Side-chain swaps in a minibinder against a Caulobacteraceae cupin

The binder covers a patch of strands and adjoining loops on a cupin type-2 domain-containing protein from Caulobacteraceae. This surface mixes exposed nonpolar side chains with polar and charged ones.

Target sequence: MTRHVVPANELDWDAAFRGRHPFNPASEMSMIRLGEMTGLKRLGVNLIRIPPGKESFIPHAHTVEEEMVFVIEGAGAVVLDGVSHPIGPGDYVGFPTDGVVHNLVNTGESDLLYLTVGERARAEVADMPTIGKTTIFRNNRMTLFGPDGIEELSAEEWFARMQIGPPPER

Starting minibinder, 70 residues: MSAKEKIAKALKEHMKFYIEIAIEENEDAEEKVEELERAFRKFVIRKIFSEEETKEIAREALEEVLEERR

Folding the sequences together gives this model.
């Protein structure tokens, strides 16, 4: 049965996915997957909560998936090609696939809460210039590499590396 | 297979996937190839593959898609 409405008072942040980018110890986020809960296939639609002082992911660029962020609560910054831009409630940020390196930082004293929408591409190439690595993702497989090495992972293995704490009960 | 060959294979499959979509959507396949090549201009992948090597991978991807669709 397809669910179309997710009432705000039914959001369960205690059961939300908690994650961190495997190569950025400063990252930490909680995510409620609104798009998946409502049957969306081509759009990733998520609510994201970032604790004070933490980053959403790692500075990265990608080639296919457009993304956007709309800030709901808190204070933060979006870092674009290494340049910090303050953001707060009501602000919009768009990430076209022009190669812009992006990441969010919670610069406030409370959680940074935002809605994010992105395309759910079946294939993508993402670059993480701060650590000299690139990923190629296709068919639930990821090739992670830099000049000095290569690693092949399933999508499941990659997400397991990102998960913080026990998996949500279900 | 060497690490470089594995990366080249993964990159070619990525390119083929999007070239096929461009053709299915009646978009210019050669423009899609150029777009895919431009996307990597600043990426770390250019430390592994020269511009010429990347163009050859893209050319092979396009040729394989066209041959498969004959």
């Amino acid at each position: 049965m397809t669910r179309h409405v997710v009432p705000a008072n039914e959001l369960d942040w205690d059961a939300a996915f908690r994650g961190r980018h495997p190569f950025n110890p400063a990252s930490e986020m909680s995510m409620i997957r609104l798009g998946e809960m409502t049957g969306l296939k081509r759009l990733g639609v998520n609510l994201i909560r970032i604790p004070p002082g933490k980053e959403s992911f790692i500075p990265h660029a990608h080639t296919v998936e457009e993304e956007m962020v709309f800030v709901i609560e808190g204070a933060g910054a979006v870092v674009l090609d290494g340049v910090s831009h303050p953001i707060g409630p009501g602000d919009y940020v768009g990430f076209p696939t022009d190669g812009v390196v992006h990441n969010l930082v919670n610069t406030g004293e409370s959680d940074l809460l935002y809605l994010t929408v992105g395309e759910r591409a079946r294939a993508e190439v993402a670059d993480m210039p701060t650590i000299g690595k690139t990923t190629i993702f296709r068919n639930n497989r990821m090739t992670l590499f830099g000049p000095d090495g290569i690693e092949e992972l399933s999508a499941e293995e990659w997400f397991a590396r990102m998960q913080i704490g026990p998996p949500p009960e279900r | 297979m060497s690490a470089k060959e594995k990366i080249a294979k993964a990159l070619k499959e990525h390119m083929k996937f999007y070239i096929e979509i461009a053709i299915e959507e009646n978009e210019d396949a050669e423009e899609k190839v150029e777009e895919l090549e431009r996307a990597f201009r600043k990426f770390v992948i250019r430390k592994i593959f020269s511009e010429e090597e990347t163009k050859e991978i893209a050319r092979e991807a396009l040729e394989e898609v066209l041959e498969e669709r004959r």

Every structure and effect described here comes from a computational prediction, and none is confirmed by experiment. Each round alters the best binder so far, called the reference, and is judged against it.

Round 1 makes R46Y at a loop arginine with no steady target contact. Given R46Y, the model would expect greatly diminished binding. No reliable pose emerges, so contacts cannot explain the drop. The starting design remains the reference.

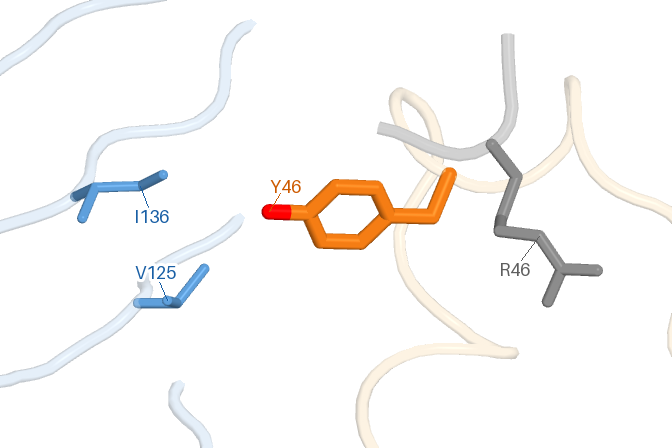
R46Y, with the old side chain in gray, the new one in orange, and target Val125 and Ile136 in blue. Here and below, any dashes link polar atoms that lie close in one sampled model; a bond that most other predictions lack is treated as absent in the text.

Round 2 makes F43G in helix 2, where Phe43 lies across target Ala61 to Thr63 and Val125 to Asp127. Predicted outcome of F43G: it severely destabilizes the complex. The binder cannot be placed with confidence, plausibly because glycine has no side chain to bridge those two stretches.

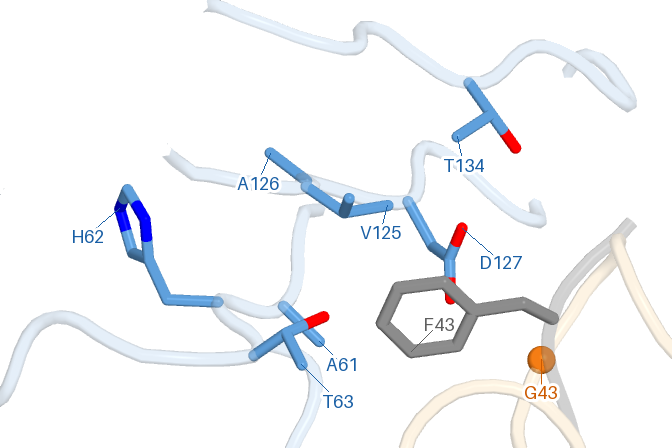
F43G beside target His62, Thr63, Val125 and Asp127.

Round 3 makes F17Y+F43Y, adding hydroxyls to that same Phe43 and to Phe17 of helix 1, which rests on target Arg122 and Ala123. Applied to this binder, the pair yields a far looser predicted complex. The pose is again uncertain. Burying a hydroxyl may be costly, but neither swap is isolated.

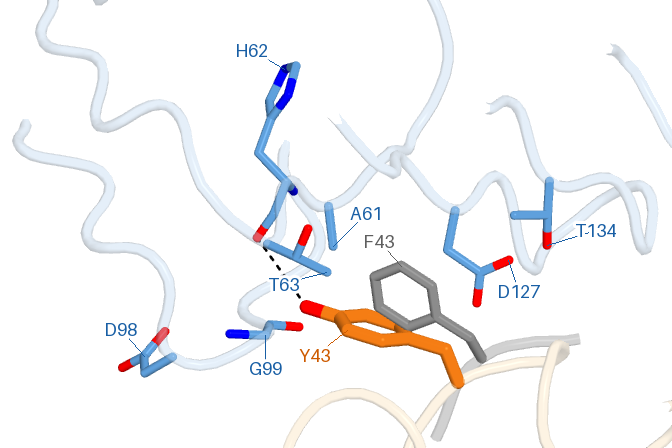
F43Y with target His62, Thr63, Asp98 and Asp127.

Round 4 makes F40I+I45T. Phe40 of helix 2 touches target Thr63 and Val125, and loop residue Ile45 touches target Phe145. Predicted affinity for the target: greatly improved, and this becomes the reference. Ile40 keeps Val125 and Thr45 keeps Phe145, while binder Ile21 and Glu24 gain packing and a salt bridge, respectively, with target Arg122. Smaller side chains may let the helices settle better, though the credit cannot be divided.

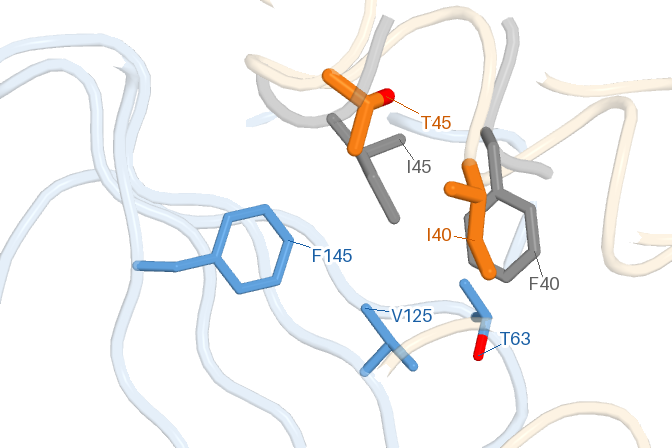
F40I+I45T with target Thr63, Val125 and Phe145.

Round 5 makes F17V, replacing a ring that now meets target Arg122, Ala123 and Arg138. According to the prediction, the variant binds worse than the reference. Val17 holds Arg122 and Ala123 but loses Arg138, suggesting that the ring's reach matters.

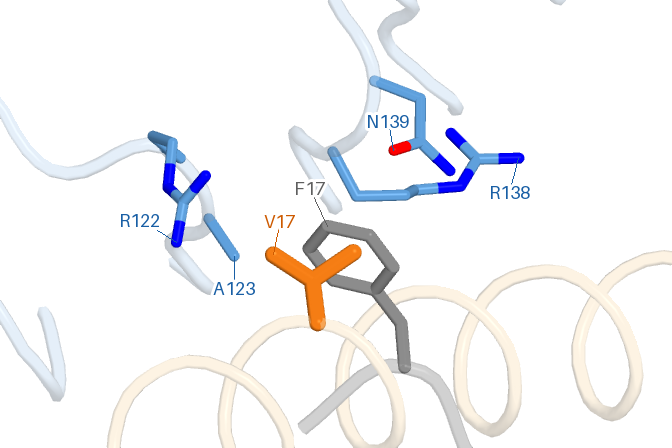
F17V near target Arg122, Ala123 and Arg138.

Round 6 makes A3K+R46Y. Ala3, early in helix 1, only grazes target Gly149, and Arg46 has no steady partner. Model output for the pair: strongly impaired binding. Lys3 reaches target Ile150, Tyr46 stays unengaged, and the pose shifts. The loss of the contacts from binder Ile21 and Glu24 to target Arg122 may contribute.

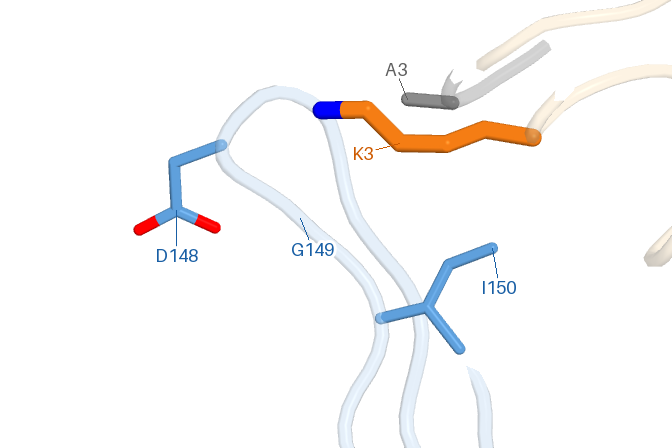
A3K next to target Asp148, Gly149 and Ile150.

Round 7 makes F17W+V44N. Phe17 meets target Arg122, Ala123 and Arg138. Loop residue Val44 bonds through its backbone to target Asp127 and lies against Gly132 to Thr134, Phe145 and Pro147. Given these swaps, the model would expect much weaker binding. Trp17 keeps only Ala123, while Asn44 adds hydrogen bonds to target Asp127 and Met128 but leaves Phe145 and Pro147. The polar gains apparently fail to repay the lost packing.

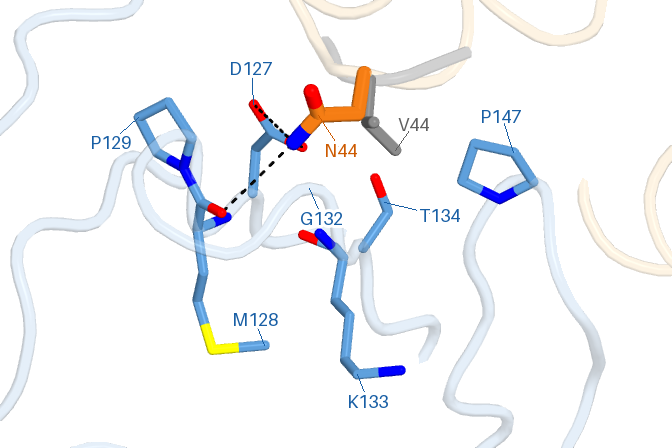
V44N among target Asp127, Met128, Gly132 and Pro147.

Round 8 makes K6I+H14F in helix 1. Lys6 touches target Ile150, and His14 touches target Ala123 to Val125 and Ile136. Predicted outcome: the pair stabilizes the complex, and both swaps join the reference. In a shifted pose, Ile6 keeps Ile150 and Phe14 trades Ile136 for target Val64. Nonpolar side chains probably suit these largely hydrophobic partners, though either swap could be responsible.

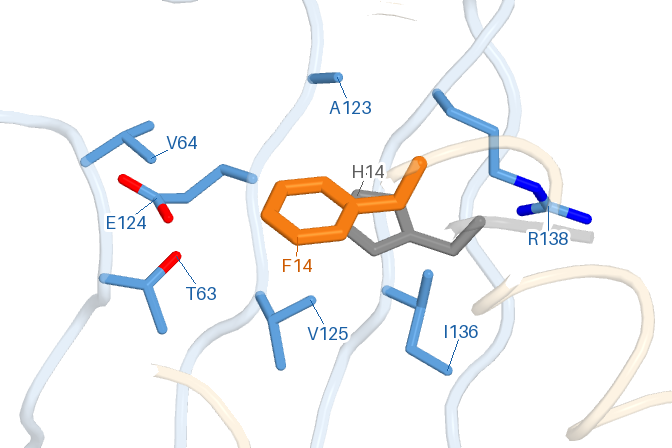
H14F with target Val64, Ala123, Val125 and Ile136.

Round 9 makes A10W+F43K. Ala10 of helix 1 faces target Ile136 and Arg138, and Phe43 covers target Ala61 to Thr63 and Asp127. Applied here, the swaps are predicted to yield a far looser binder. Trp10 keeps its partners and Lys43 hydrogen-bonds to target His62 and Thr63, but binder Glu13 loses its salt bridge to Arg138. Crowding at position 10 or the missing ring at 43 could account for this.

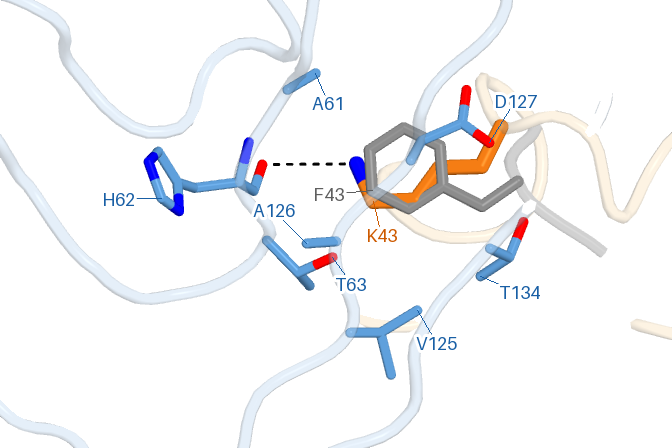
F43K beside target His62, Thr63, Val125 and Asp127.

Round 10 makes K47G, removing a loop lysine that forms a salt bridge with target Asp127 and a hydrogen bond with Thr134. Computed affinity for the target: about maintained, and the reference stands. Gly47 has no lasting contact, but binder Arg46 takes up the bond to Thr134, perhaps compensating.

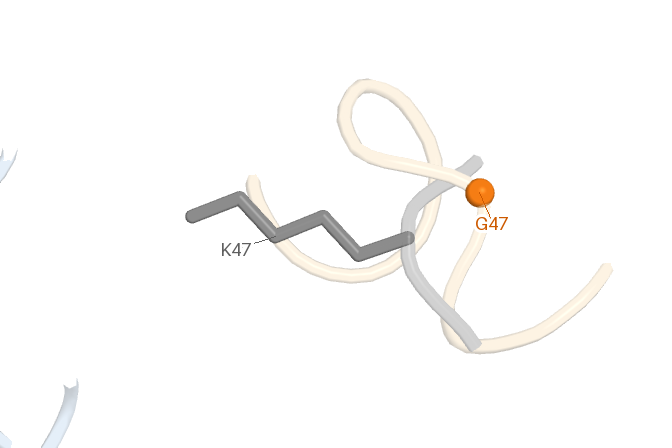
K47G, with the old binder laid onto the new pose and no target residue near enough to draw.

Round 11 makes K9E+K47E, reversing the charge of that same Lys47 and of Lys9, which has no steady target partner. According to the prediction, the variant binds much like the reference, which is retained. Neither glutamate engages the target, so the Lys47 salt bridge again looks dispensable.

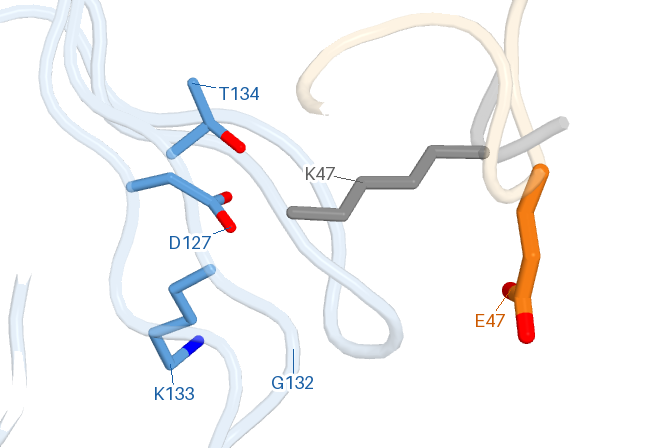
K47E near target Asp127, Lys133 and Thr134.

Round 12 makes E13N+V44F. Glu13 of helix 1 pairs with target Arg138, and Val44 now just brushes target Phe145. Model output for the pair: sharply impaired binding. Phe44 lies against Phe145, and Asn13 still touches Arg138 but cannot form the salt bridge. Lost charge pairing or added loop bulk may be the cause.

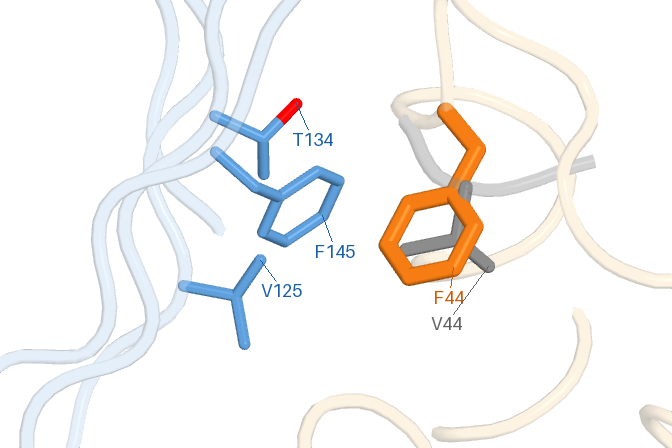
V44F with target Val125, Thr134 and Phe145.

Round 13 makes I7W+E13K. Ile7 of helix 1 sits on target Phe145 and Ile150, while Glu13 pairs with target Arg138. Given these swaps, the model would expect greatly diminished binding. Trp7 exchanges Ile150 for target Thr134 and Ile136, Lys13 puts a positive charge beside Arg138, and binder Ala10 loses its packing. Both repulsion and wedging by the larger ring are plausible.

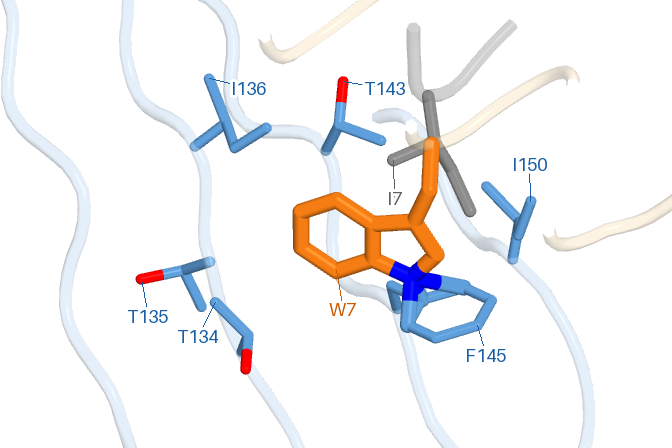
I7W among target Thr134, Ile136, Phe145 and Ile150.

Round 14 makes R46Y on the present reference, where Arg46 still lacks a steady contact. Predicted outcome of R46Y: it stabilizes the complex, and it is carried forward. Tyr46 lies on target Phe145, Gly146 and Pro147, while binder Phe43 moves onto target Asp98 and Gly99. The same swap fares badly in rounds 1 and 6, so the pose that arrives with K6I+H14F may be what brings this surface within the ring's reach.

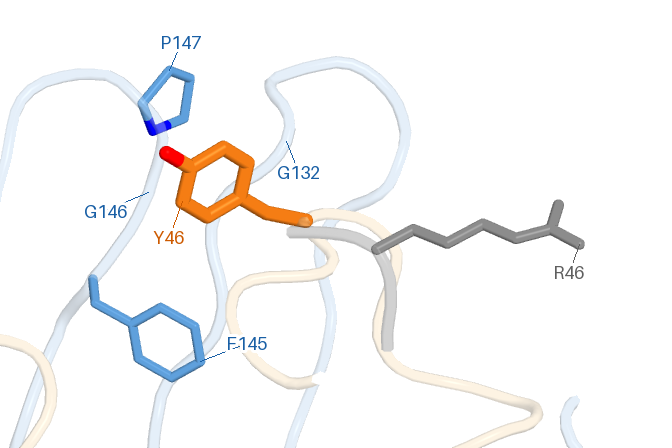
R46Y by target Phe145, Gly146 and Pro147, with the old binder laid onto the new pose.

Round 15 makes F43H+T45I. Phe43 touches target Thr63, Asp98 and Gly99, and Thr45 now hydrogen-bonds to target Asp127 and touches Pro129. Applied to this reference, the pair is expected to yield a looser binder. His43 bonds to Thr63, and Ile45 turns to target Phe145, giving up the Asp127 bonds. The threonine hydroxyl, the phenyl ring or both seem to matter.

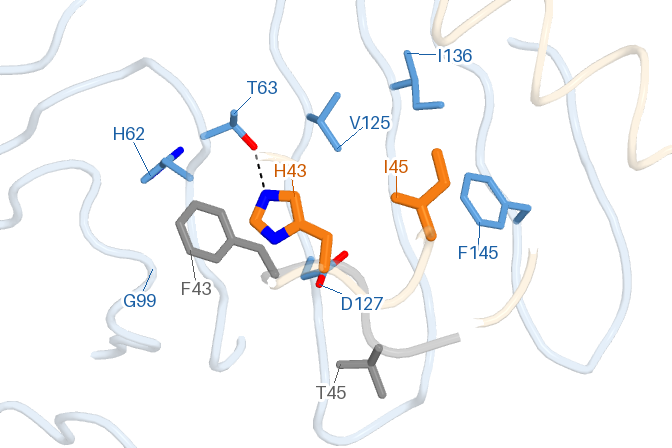
F43H+T45I with target Thr63, Val125, Asp127 and Phe145.

Round 16 makes I6K+A10L. Ile6 contacts target Ile150 and Glu152, and Ala10 contacts target Ile136, Arg138 and Thr143. Predicted affinity for the target: greatly worsened. Lys6 keeps only Ile150, and both Leu10 and binder Glu13 part from Arg138. As with tryptophan, bulk at position 10 may push the helix away, though the lysine could share the blame.

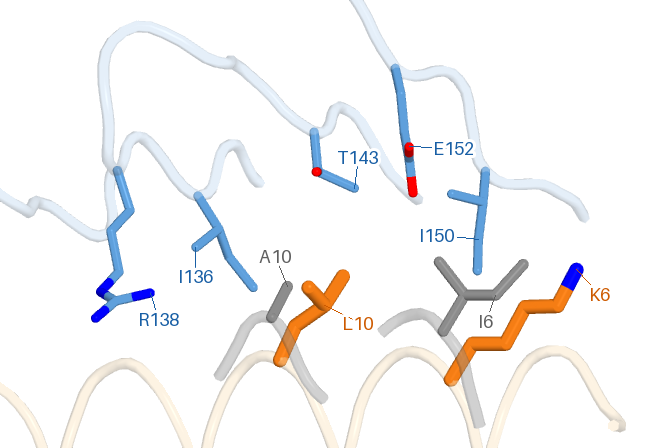
I6K+A10L near target Ile136, Arg138, Ile150 and Glu152.

Round 17 makes L36M+I40R in helix 2. Leu36 has no regular target contact, and Ile40 rests on target Val125. According to the prediction, the variant binds far worse than the reference. Met36 stays out of contact, while Arg40 meets target Thr63 and Val125, probably placing a charge where nonpolar packing is preferred.

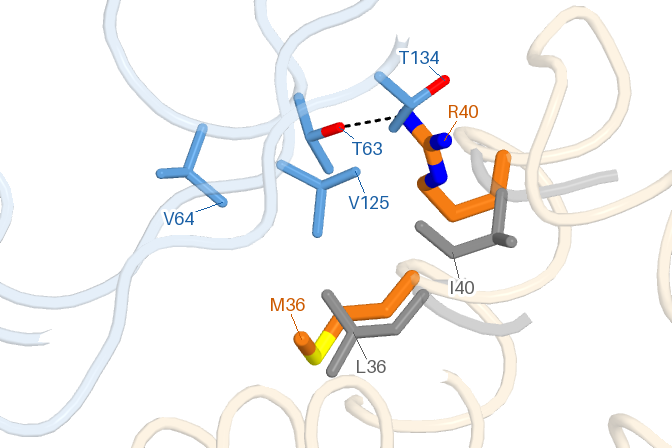
L36M+I40R with target Thr63, Val64 and Val125.

Round 18 makes A10Y+T45R. Ala10 sits against target Ile136, Arg138 and Thr143, and Thr45 against target Asp127 and Pro129. Model output for the pair: severely impaired binding. Tyr10 bonds to target Glu152 but leaves Arg138, and Arg45 replaces threonine's contacts with a salt bridge to Asp127. The larger side chains may cost more in fit than their polar contacts return.

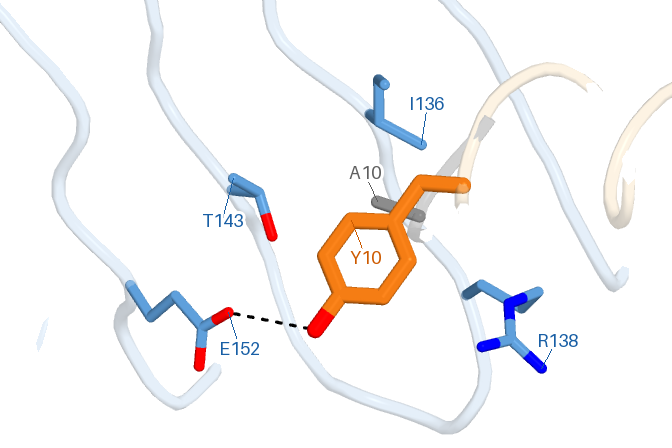
A10Y among target Ile136, Arg138, Thr143 and Glu152.

The best design is the reference from round 14. It carries K6I+H14F+F40I+I45T+R46Y and is predicted to bind far better than the start, with a confidently modelled interface.

Final sequence: MSAKEIIAKALKEFMKFYIEIAIEENEDAEEKVEELERAIRKFVTYKIFSEEETKEIAREALEEVLEERR

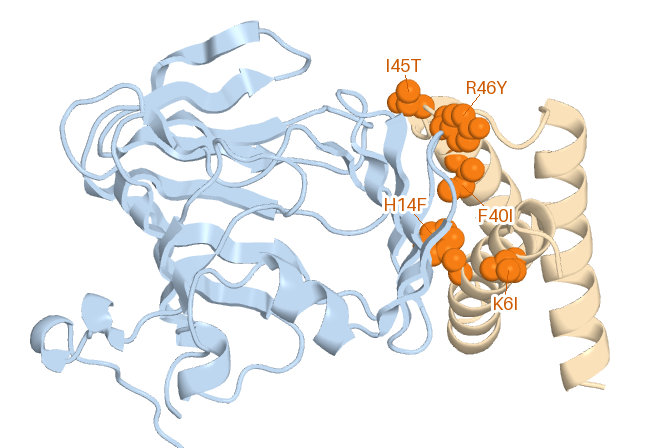
The whole final complex, with the target pale blue, the binder pale orange and side chains that differ from the start as orange spheres.

The predictions favor a mostly nonpolar face on helix 1: Ile6 and Ile7 on target Ile150, Phe14 on target Val64 and Val125, and Phe17 and Tyr18 around target Ala123. They also favor a small Ala10 and an acidic Glu13 opposite target Arg138. In helix 2, they prefer Ile40 on target Val125 and phenylalanine at 43 by target Thr63. In the binder's loop, they prefer a compact Val44, Thr45 bonding to target Asp127 and, once the other swaps are present, Tyr46 on target Phe145 to Pro147.

Predicted binding falls in designs with added bulk at binder position 7 or 10, no negative charge at 13, arginine at 40, or any tested replacement of Phe17, Phe43 or Val44. Most of these warnings come from paired swaps, so individual blame is tentative. Overall, the predictions favor keeping a close fit over adding polar contacts at its expense.